The surface covered by the binder consisted of an exposed β-strand edge and the helices and loops beside it, on a thioesterase domain-containing protein from the Terrabacteria group. The 76-residue minibinder paired its first strand with that edge and laid its first helix across the neighbouring surface.

Target sequence: MNNLIELLGIKVNQINQSKVIISLDVTDAVKQPYGFLHGGVNAVMAETAASIGANQNLDDTHVAVGVDINTHHLKSVASGTILTTATPIHLGRTLQTWYTETTLDGALTSISTVTLSAIAKPN

Starting binder sequence: SDEYYYRRINLTYRDDDGNPLDYDAVYKSTKAFIKFREKFLKDMLGDVEEATLTVTRDDGSATFTLSFKVRRRRSH

Backbone model:
Amino acid sequence: MNNLIELLGIKVNQINQSKVIISLDVTDAVKQPYGFLHGGVNAVMAETAASIGANQNLDDTHVAVGVDINTHHLKSVASGTILTTATPIHLGRTLQTWYTETTLDGALTSISTVTLSAIAKPN
Amino acid sequence: SDEYYYRRINLTYRDDDGNPLDYDAVYKSTKAFIKFREKFLKDMLGDVEEATLTVTRDDGSATFTLSFKVRRRRSH
């Protein structure tokens, strides 16, 4: 996860058990050839924020993995800094569901639901 | 018992105000980024054994459903 976060330039602004805020500068590295943010980046932001939040609610023997990610792309983004805020909908023993909103200058650009499963950490 | 898990990602795109959805551009962009993302995540999540992409196109929208069967990484 560190390499993808570093490669995309994702910044973590806030972490606790019930809220995560991350941000991303929209640079050429994350844009498709026609100058808009790649369609999959909104899903990456949602899963990243939700995974960070889900892990705050797990012990250190498990890691949260997104198993169902539903992302709606509401507005095209060409530049600026997007902010993704994740909050929990359901915190179960084996499954958690988080809601995310992505904004540009306060305007909603994407929403997602992310269901995560707790799996044993790899060696 | 189970050494696999499944991931499903649904990406829904809609017409922007005054701009019809460019299905070809969105399709190409989504495919390229998904290939990049899954290659990058392989070491963390495990080996992808099966992957499917289904595209459903409605008036003014497109939904990309990506389904992955992933072999779990376990302690040896």
């Amino acid at each position: 996860m560190n390499n993808l976060i570093e490669l995309l330039g994702i910044k973590v602004n806030q972490i606790n058990q019930s809220k995560v805020i991350i941000s991303l500068d929209v640079t050429d590295a994350v844009k498709q050839p026609y100058g808009f943010l790649h369609g999959g980046v909104n899903a990456v932001m949602a899963e990243t924020a939700a995974s960070i939040g889900a892990n705050q609610n797990l012990d250190d023997t498990h890691v949260a993995v997104g198993v169902d990610i539903n992302t709606h792309h509401l507005k095209s983004v060409a530049s600026g800094t997007i902010l993704t805020t994740a909050t929990p909908i359901h915190l179960g023993r084996t499954l958690q569901t988080w809601y995310t909103e992505t904004t540009l200058d306060g305007a909603l650009t994407s929403i997602s639901t992310v269901t995560l499963s707790a799996i044993a950490k790899p060696n | 018992s189970d050494e696999y898990y499944y991931r499903r990602i649904n990406l829904t795109y809609r017409d922007d105000d005054g701009n019809p959805l460019d299905y070809d551009a969105v399709y190409k962009s989504t495919k390229a980024f998904i290939k990049f993302r899954e290659k990058f995540l392989k070491d963390m999540l495990g080996d992808v054994e099966e992957a499917t992409l289904t595209v459903t196109r409605d008036d003014g929208s497109a939904t990309f459903t990506l389904s992955f069967k992933v072999r779990r990484r376990r302690s040896h």

All structures and effects on binding were computed rather than measured. Each candidate carried one substitution and was compared with its parent, the best design up to that point.

The first candidate was Asn10Tyr, in the binder's first strand, where asparagine made backbone hydrogen bonds with target Ile69 and Thr71 and lay hydrogen-bonded against target Asn70. According to the model, Asn10Tyr likely diminished binding. The candidate could not be placed reliably on the target, so its contacts were unknown. A bulky ring may have been a poor fit where a small amide had met a polar partner.

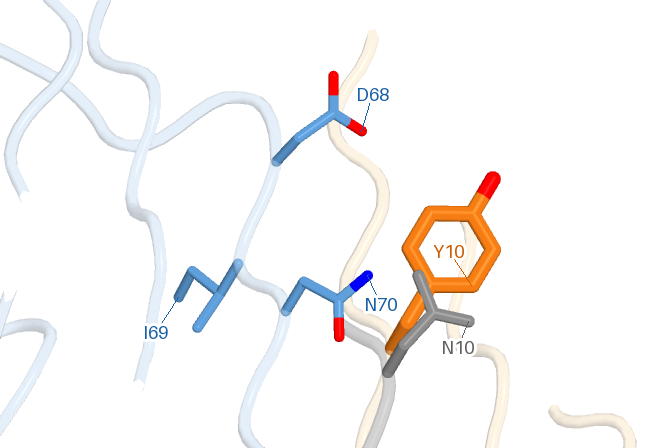
Asn10Tyr is shown with the old side chain in gray, the new one in orange, and target Asp68, Ile69 and Asn70 in blue. These views use one predicted model apiece and draw its polar contacts as dashes; the description keeps to bonds found in a majority of the models.

Phe40Thr replaced a ring in the binder's first helix that rested against target Asn3, Leu4 and Leu7. As predicted here, it was a non-event for binding, and the parent was kept. Threonine only grazed target Leu4, which suggested that the ring's broader contact had brought little net benefit.

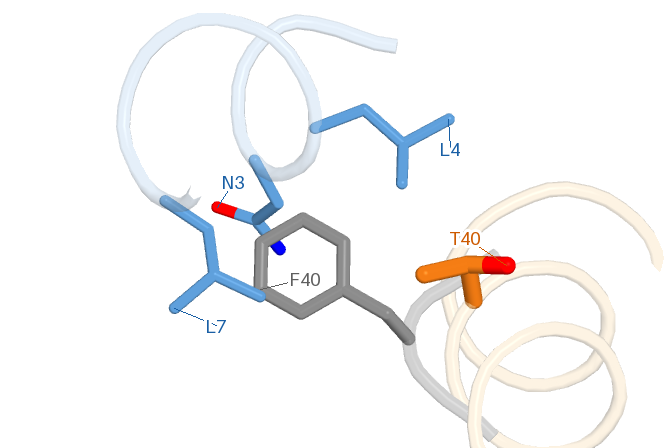
Phe40Thr is shown beside target Asn3, Leu4 and Leu7.

His76Gln altered the binder's C-terminal residue, which had no consistent contact with the target. Predicted binding held steady, and the substitution was not retained. Glutamine found no partner either. Elsewhere, the salt bridge from binder Arg7 to target Glu47 and the hydrogen bond from binder Ser29 to target His38 disappeared without evident cost.

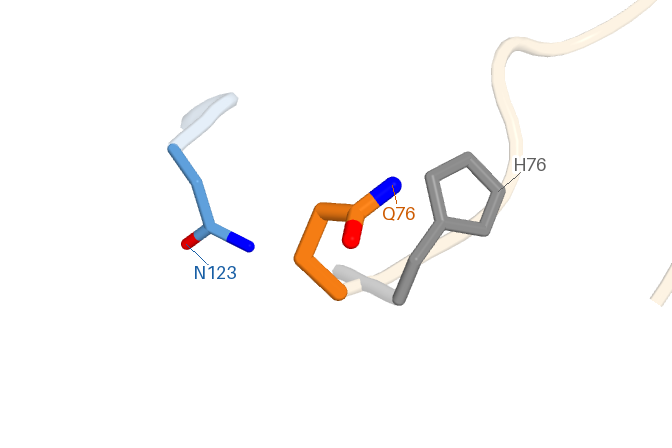
His76Gln is shown with target Asn123.

Arg14Pro, in the binder's first strand, replaced a residue that hydrogen-bonded to target His72. What it produced was tighter predicted binding, and this candidate became the parent. Proline merely brushed target His73, and binder Phe40 lost touch with target Asn3, so the contacts did not explain the gain. Proline restricts the backbone and may have held this end of the pairing segment in a favorable shape.

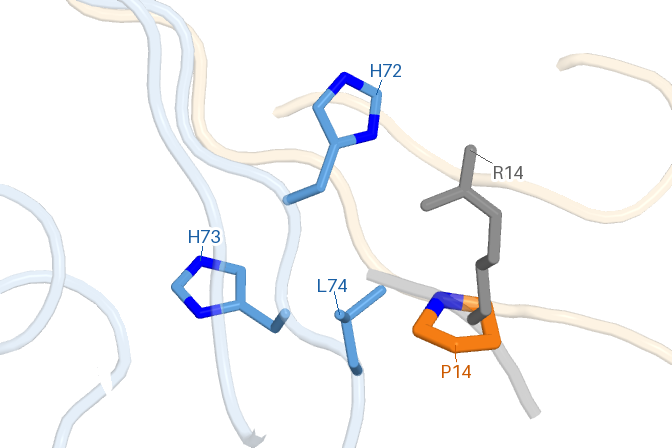
Arg14Pro is shown beside target His72, His73 and Leu74.

Tyr13Leu changed the adjacent strand residue, which lay against target Gly39 and His73. In the model, this variant seemed to bind far less strongly than the parent, and no dependable bound arrangement emerged. Leucine is hydrophobic but lacks tyrosine's reach, flat ring and hydroxyl, so it perhaps could not span the same patch.

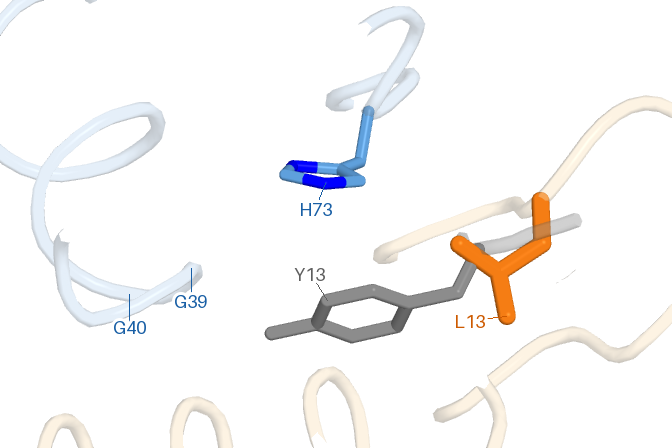
Tyr13Leu is shown with target Gly39, Gly40 and His73.

Pro14Gln exchanged the binder's new proline, with its light touch on target His73, for a flexible amide. The calculations indicated that it likely reduced binding. Glutamine skimmed target His73 and Leu74, while binder Asp16 gained contact with target Lys75 and a hydrogen bond to the backbone of target Ser76. These additions apparently did not make up for losing proline's rigidity.

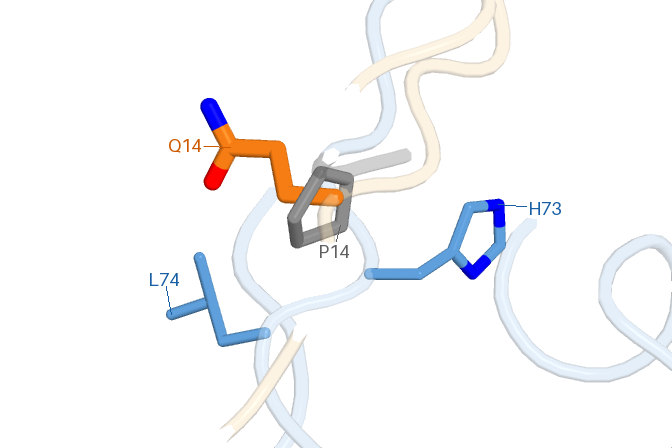
Pro14Gln is shown beside target His73 and Leu74.

Asp22Ser fell in a binder loop, where aspartate just reached target Tyr34. Judged by the prediction, it was a loss for binding. Serine made no lasting contact. Binder Pro20, Leu21 and Leu45 picked up target Phe36, Gln32 and Ile119, respectively, while binder Phe33 lost target Val41. These mixed changes offered no clear explanation, although aspartate might have helped shape the loop.

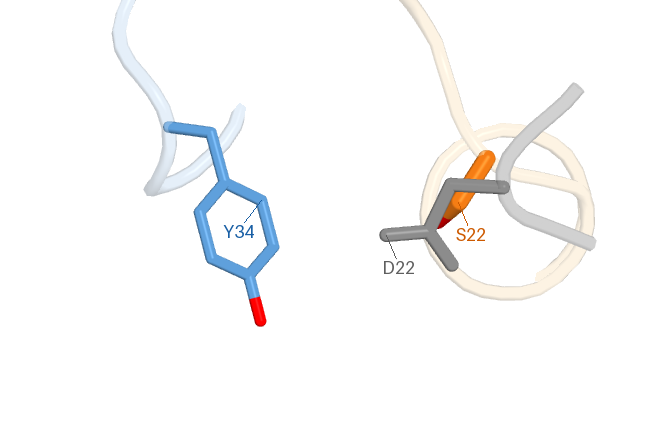
Asp22Ser is shown with target Tyr34.

Ser29Ala removed a hydroxyl from the binder's first helix, where serine touched and hydrogen-bonded to target His38. Computed binding stayed about level, and serine was kept. Alanine made only glancing contact with target Gly35, and binder Phe33 and Leu45 parted from target Val41 and Val65, respectively. The hydrogen bond therefore appeared dispensable.

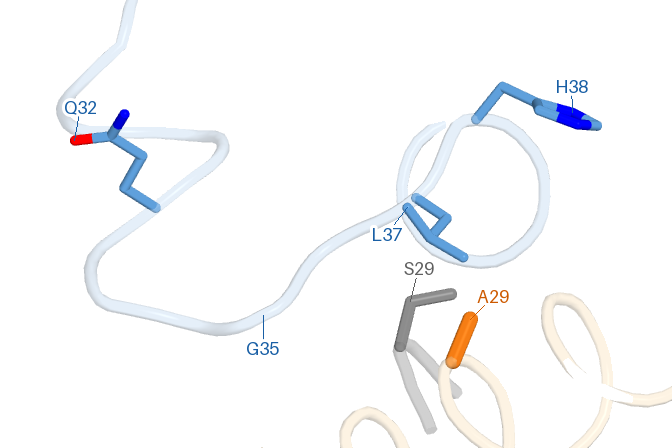
Ser29Ala is shown among target Gln32, Gly35, Leu37 and His38.

Ser75Thr added a methyl group to a residue in the binder's tail that had no regular target partner. The result was essentially unaltered predicted binding, and the parent stood. Threonine settled against target Pro122, and binder Met44 met target Met1. Both contacts involved the ends of the target chain, whose likely mobility may have limited their value.

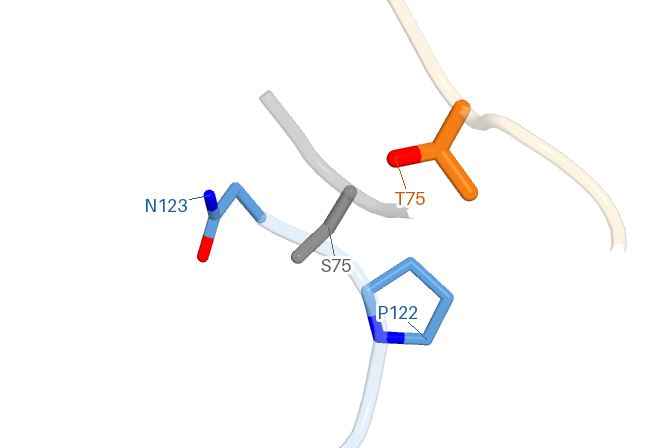
Ser75Thr is shown near target Pro122 and Asn123, with the old binder superimposed on the new pose.

Arg7Lys exchanged one positive side chain for another in the binder's first strand, where arginine formed a salt bridge with target Glu47 and a hydrogen bond to the backbone of target Gly66. This variant was predicted to bind far more strongly than the parent, and took its place. Lysine preserved both interactions. Binder Tyr5 gained a hydrogen bond to the same glycine backbone and contact with target Val67, and binder Ala32 met target Gly35, although binder Ser29, Phe33 and Leu45 gave up contacts. Lysine's compact charged tip may have fitted this site better than arginine's broad guanidinium group, letting its neighbours resettle.

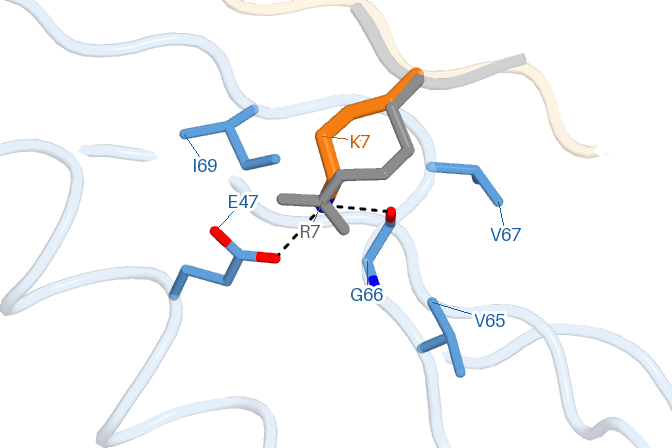
Arg7Lys is shown with target Glu47, Val65, Gly66, Val67 and Ile69.

Phe40Asn returned to the ring in the binder's helix, which in this parent leaned on target Leu4 alone. From what the model said, it likely enhanced binding, and it was carried forward. Asparagine kept that contact, while binder Tyr5 traded target Gly66 and Val67 for Ile119. The reason for the gain was unclear. Threonine had been neutral here in an earlier parent, so the benefit may have depended on asparagine's particular shape or on the intervening substitutions.

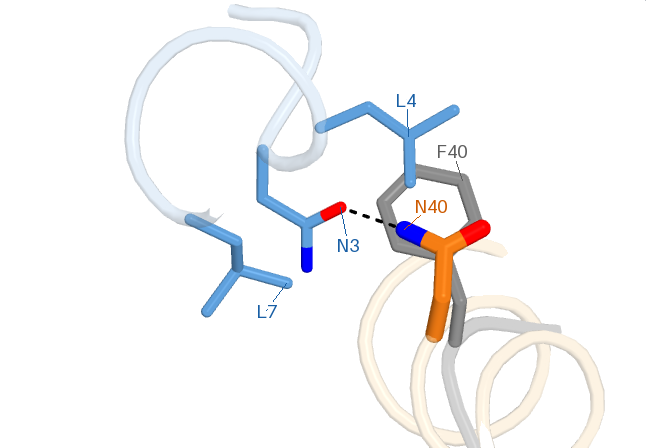
Phe40Asn is shown beside target Asn3, Leu4 and Leu7.

Arg74Leu removed a charge from the binder's tail, at a position with no persistent target contact. Modelled binding was steady, and arginine stayed. Leucine likewise engaged nothing, which probably accounted for the indifference, although binder Ala32 lost its contact with target Gly35.

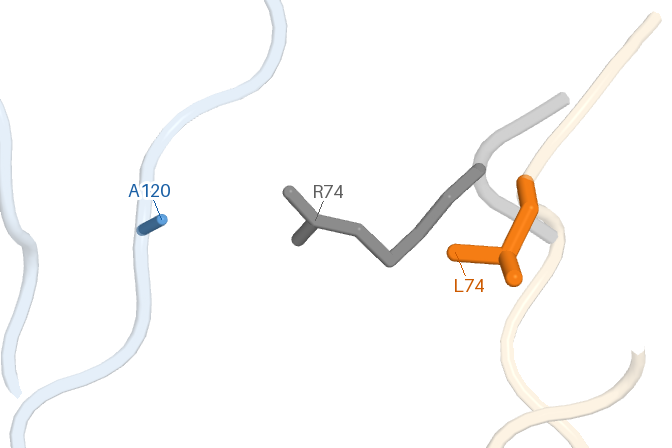
Arg74Leu is shown with target Ala120.

Tyr13Ser put a small polar side chain in place of the binder ring that spanned target Gly39 and His73. What it produced in the model was much weaker binding. Serine still met target His73 but not Gly39, and the binder shifted, with its Leu11, Ala32 and Phe33 losing target Gly39, Gly35 and Phe36, respectively. Together with the leucine result, this suggested that the large ring helped seat the whole binder, and that neither hydrophobicity nor a hydroxyl alone sufficed.

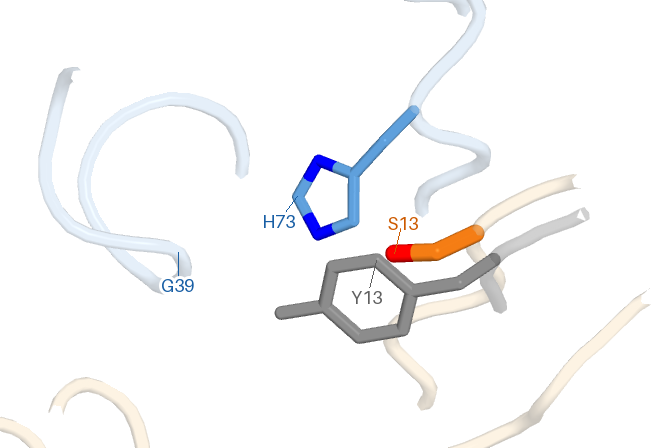
Tyr13Ser is shown beside target Gly39 and His73.

Pro14Asn placed a short amide where the binder's proline grazed target His73. The variant appeared, by prediction, to bind less strongly than the parent. Asparagine brushed target His73 and Leu74, while Ala32, Phe33 and Phe36 of the binder's helix lost contacts with the target loop from Tyr34 to Phe36. Greater backbone freedom was again a plausible cause.

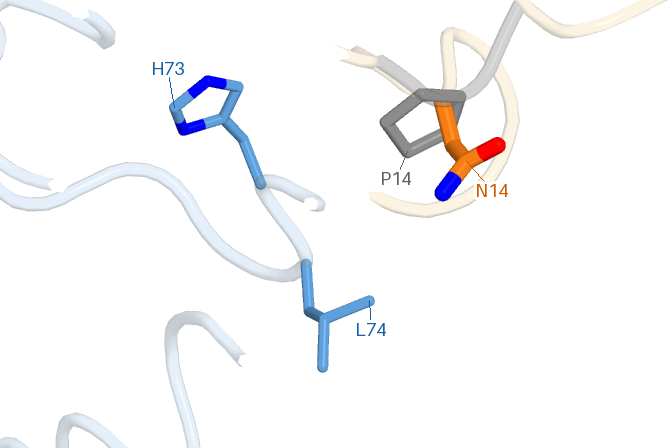
Pro14Asn is shown with target His73 and Leu74.

Tyr5Phe removed the hydroxyl from a binder strand residue resting on target Ile119. According to the calculations, it likely had little effect on binding, and tyrosine was kept. Phenylalanine lay against target Val65 and Val67 instead, and binder Ala32 lost target Gly35. Either ring seemed able to find hydrophobic partners here, with little need for the hydroxyl.

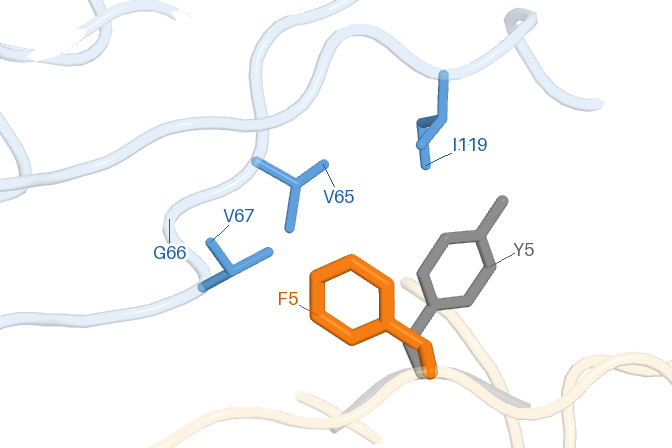
Tyr5Phe is shown among target Val65, Gly66, Val67 and Ile119.

Pro14Ser substituted a small hydroxyl-bearing residue for the binder proline at the fringe of target His73. On the model's evidence, it was a loss for binding. Serine made the same faint contact. With arginine, glutamine, asparagine and serine all ranking below proline, backbone restraint was a likelier explanation than side-chain size.

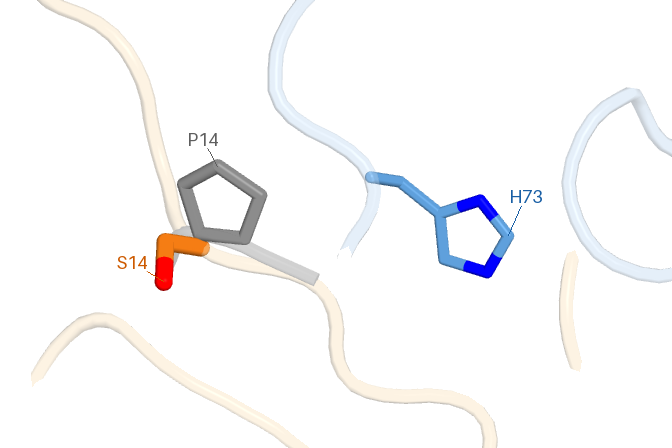
Pro14Ser is shown beside target His73.

Arg8Val changed a binder strand residue that made backbone hydrogen bonds with target Val67 and Ile69 and a salt bridge with target Asp68. Expected binding was about the same, and the parent remained. Valine kept the backbone bonds without the salt bridge, and binder Tyr13, Ala32 and Phe36 lost target Gly39, Gly35 and Tyr34, respectively. Strand pairing, to which valine is well suited, probably mattered more here than charge.

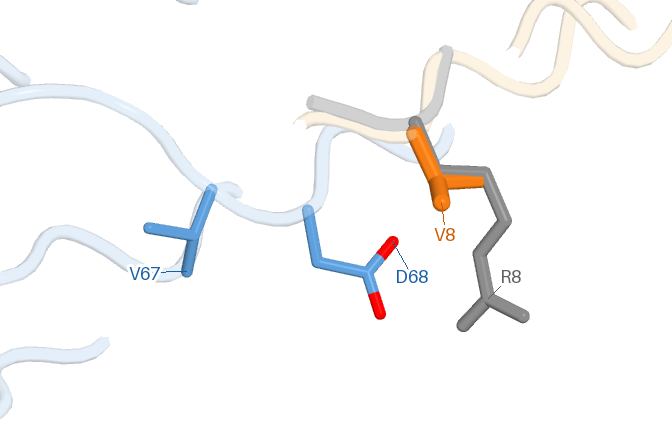
Arg8Val is shown with target Val67 and Asp68.

The best design of the series was Arg7Lys+Arg14Pro+Phe40Asn. It was predicted to bind far better than the starting binder, and its interface was modelled with confidence.

Final binder sequence: SDEYYYKRINLTYPDDDGNPLDYDAVYKSTKAFIKFREKNLKDMLGDVEEATLTVTRDDGSATFTLSFKVRRRRSH

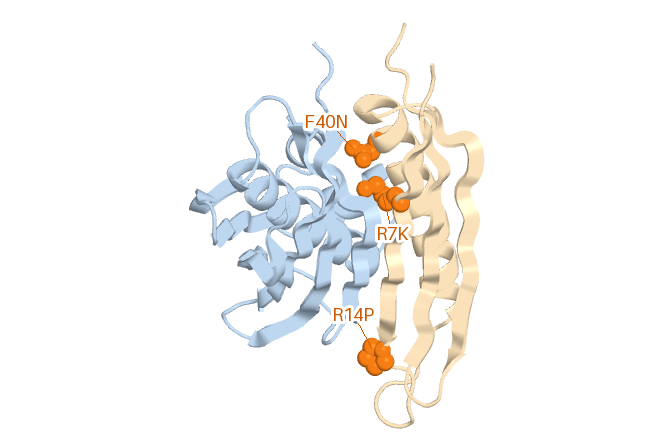
The final complex is shown with the target in pale blue, the binder in pale orange, and the side chains that differ from the start as orange spheres.

Against this target, the predictions favored a binder strand paired through the backbones of positions 8, 10 and 12 with the target edge from Val67 to His73. Along that strand they preferred lysine over arginine at 7, to meet target Glu47 and Gly66; a small amide over a ring at 10, beside target Asn70; a large aromatic tyrosine at 13, across target Gly39 and His73; and proline at 14. Position 5 accepted either ring tried, and position 8 did not need its charge.

The binder's helix completed the interface. Its Phe33 and Phe36 covered largely hydrophobic surface, including target Leu4, Leu7, Phe36 and Val44, and its Arg37 also paired with target Glu47, although none of these three positions was varied. At binder position 40, asparagine was favored over phenylalanine. The predictions argued most strongly against shrinking binder Tyr13, and also against replacing Pro14, putting tyrosine at 10 or putting serine at 22. The substitutions tried in the binder's tail made little predicted difference.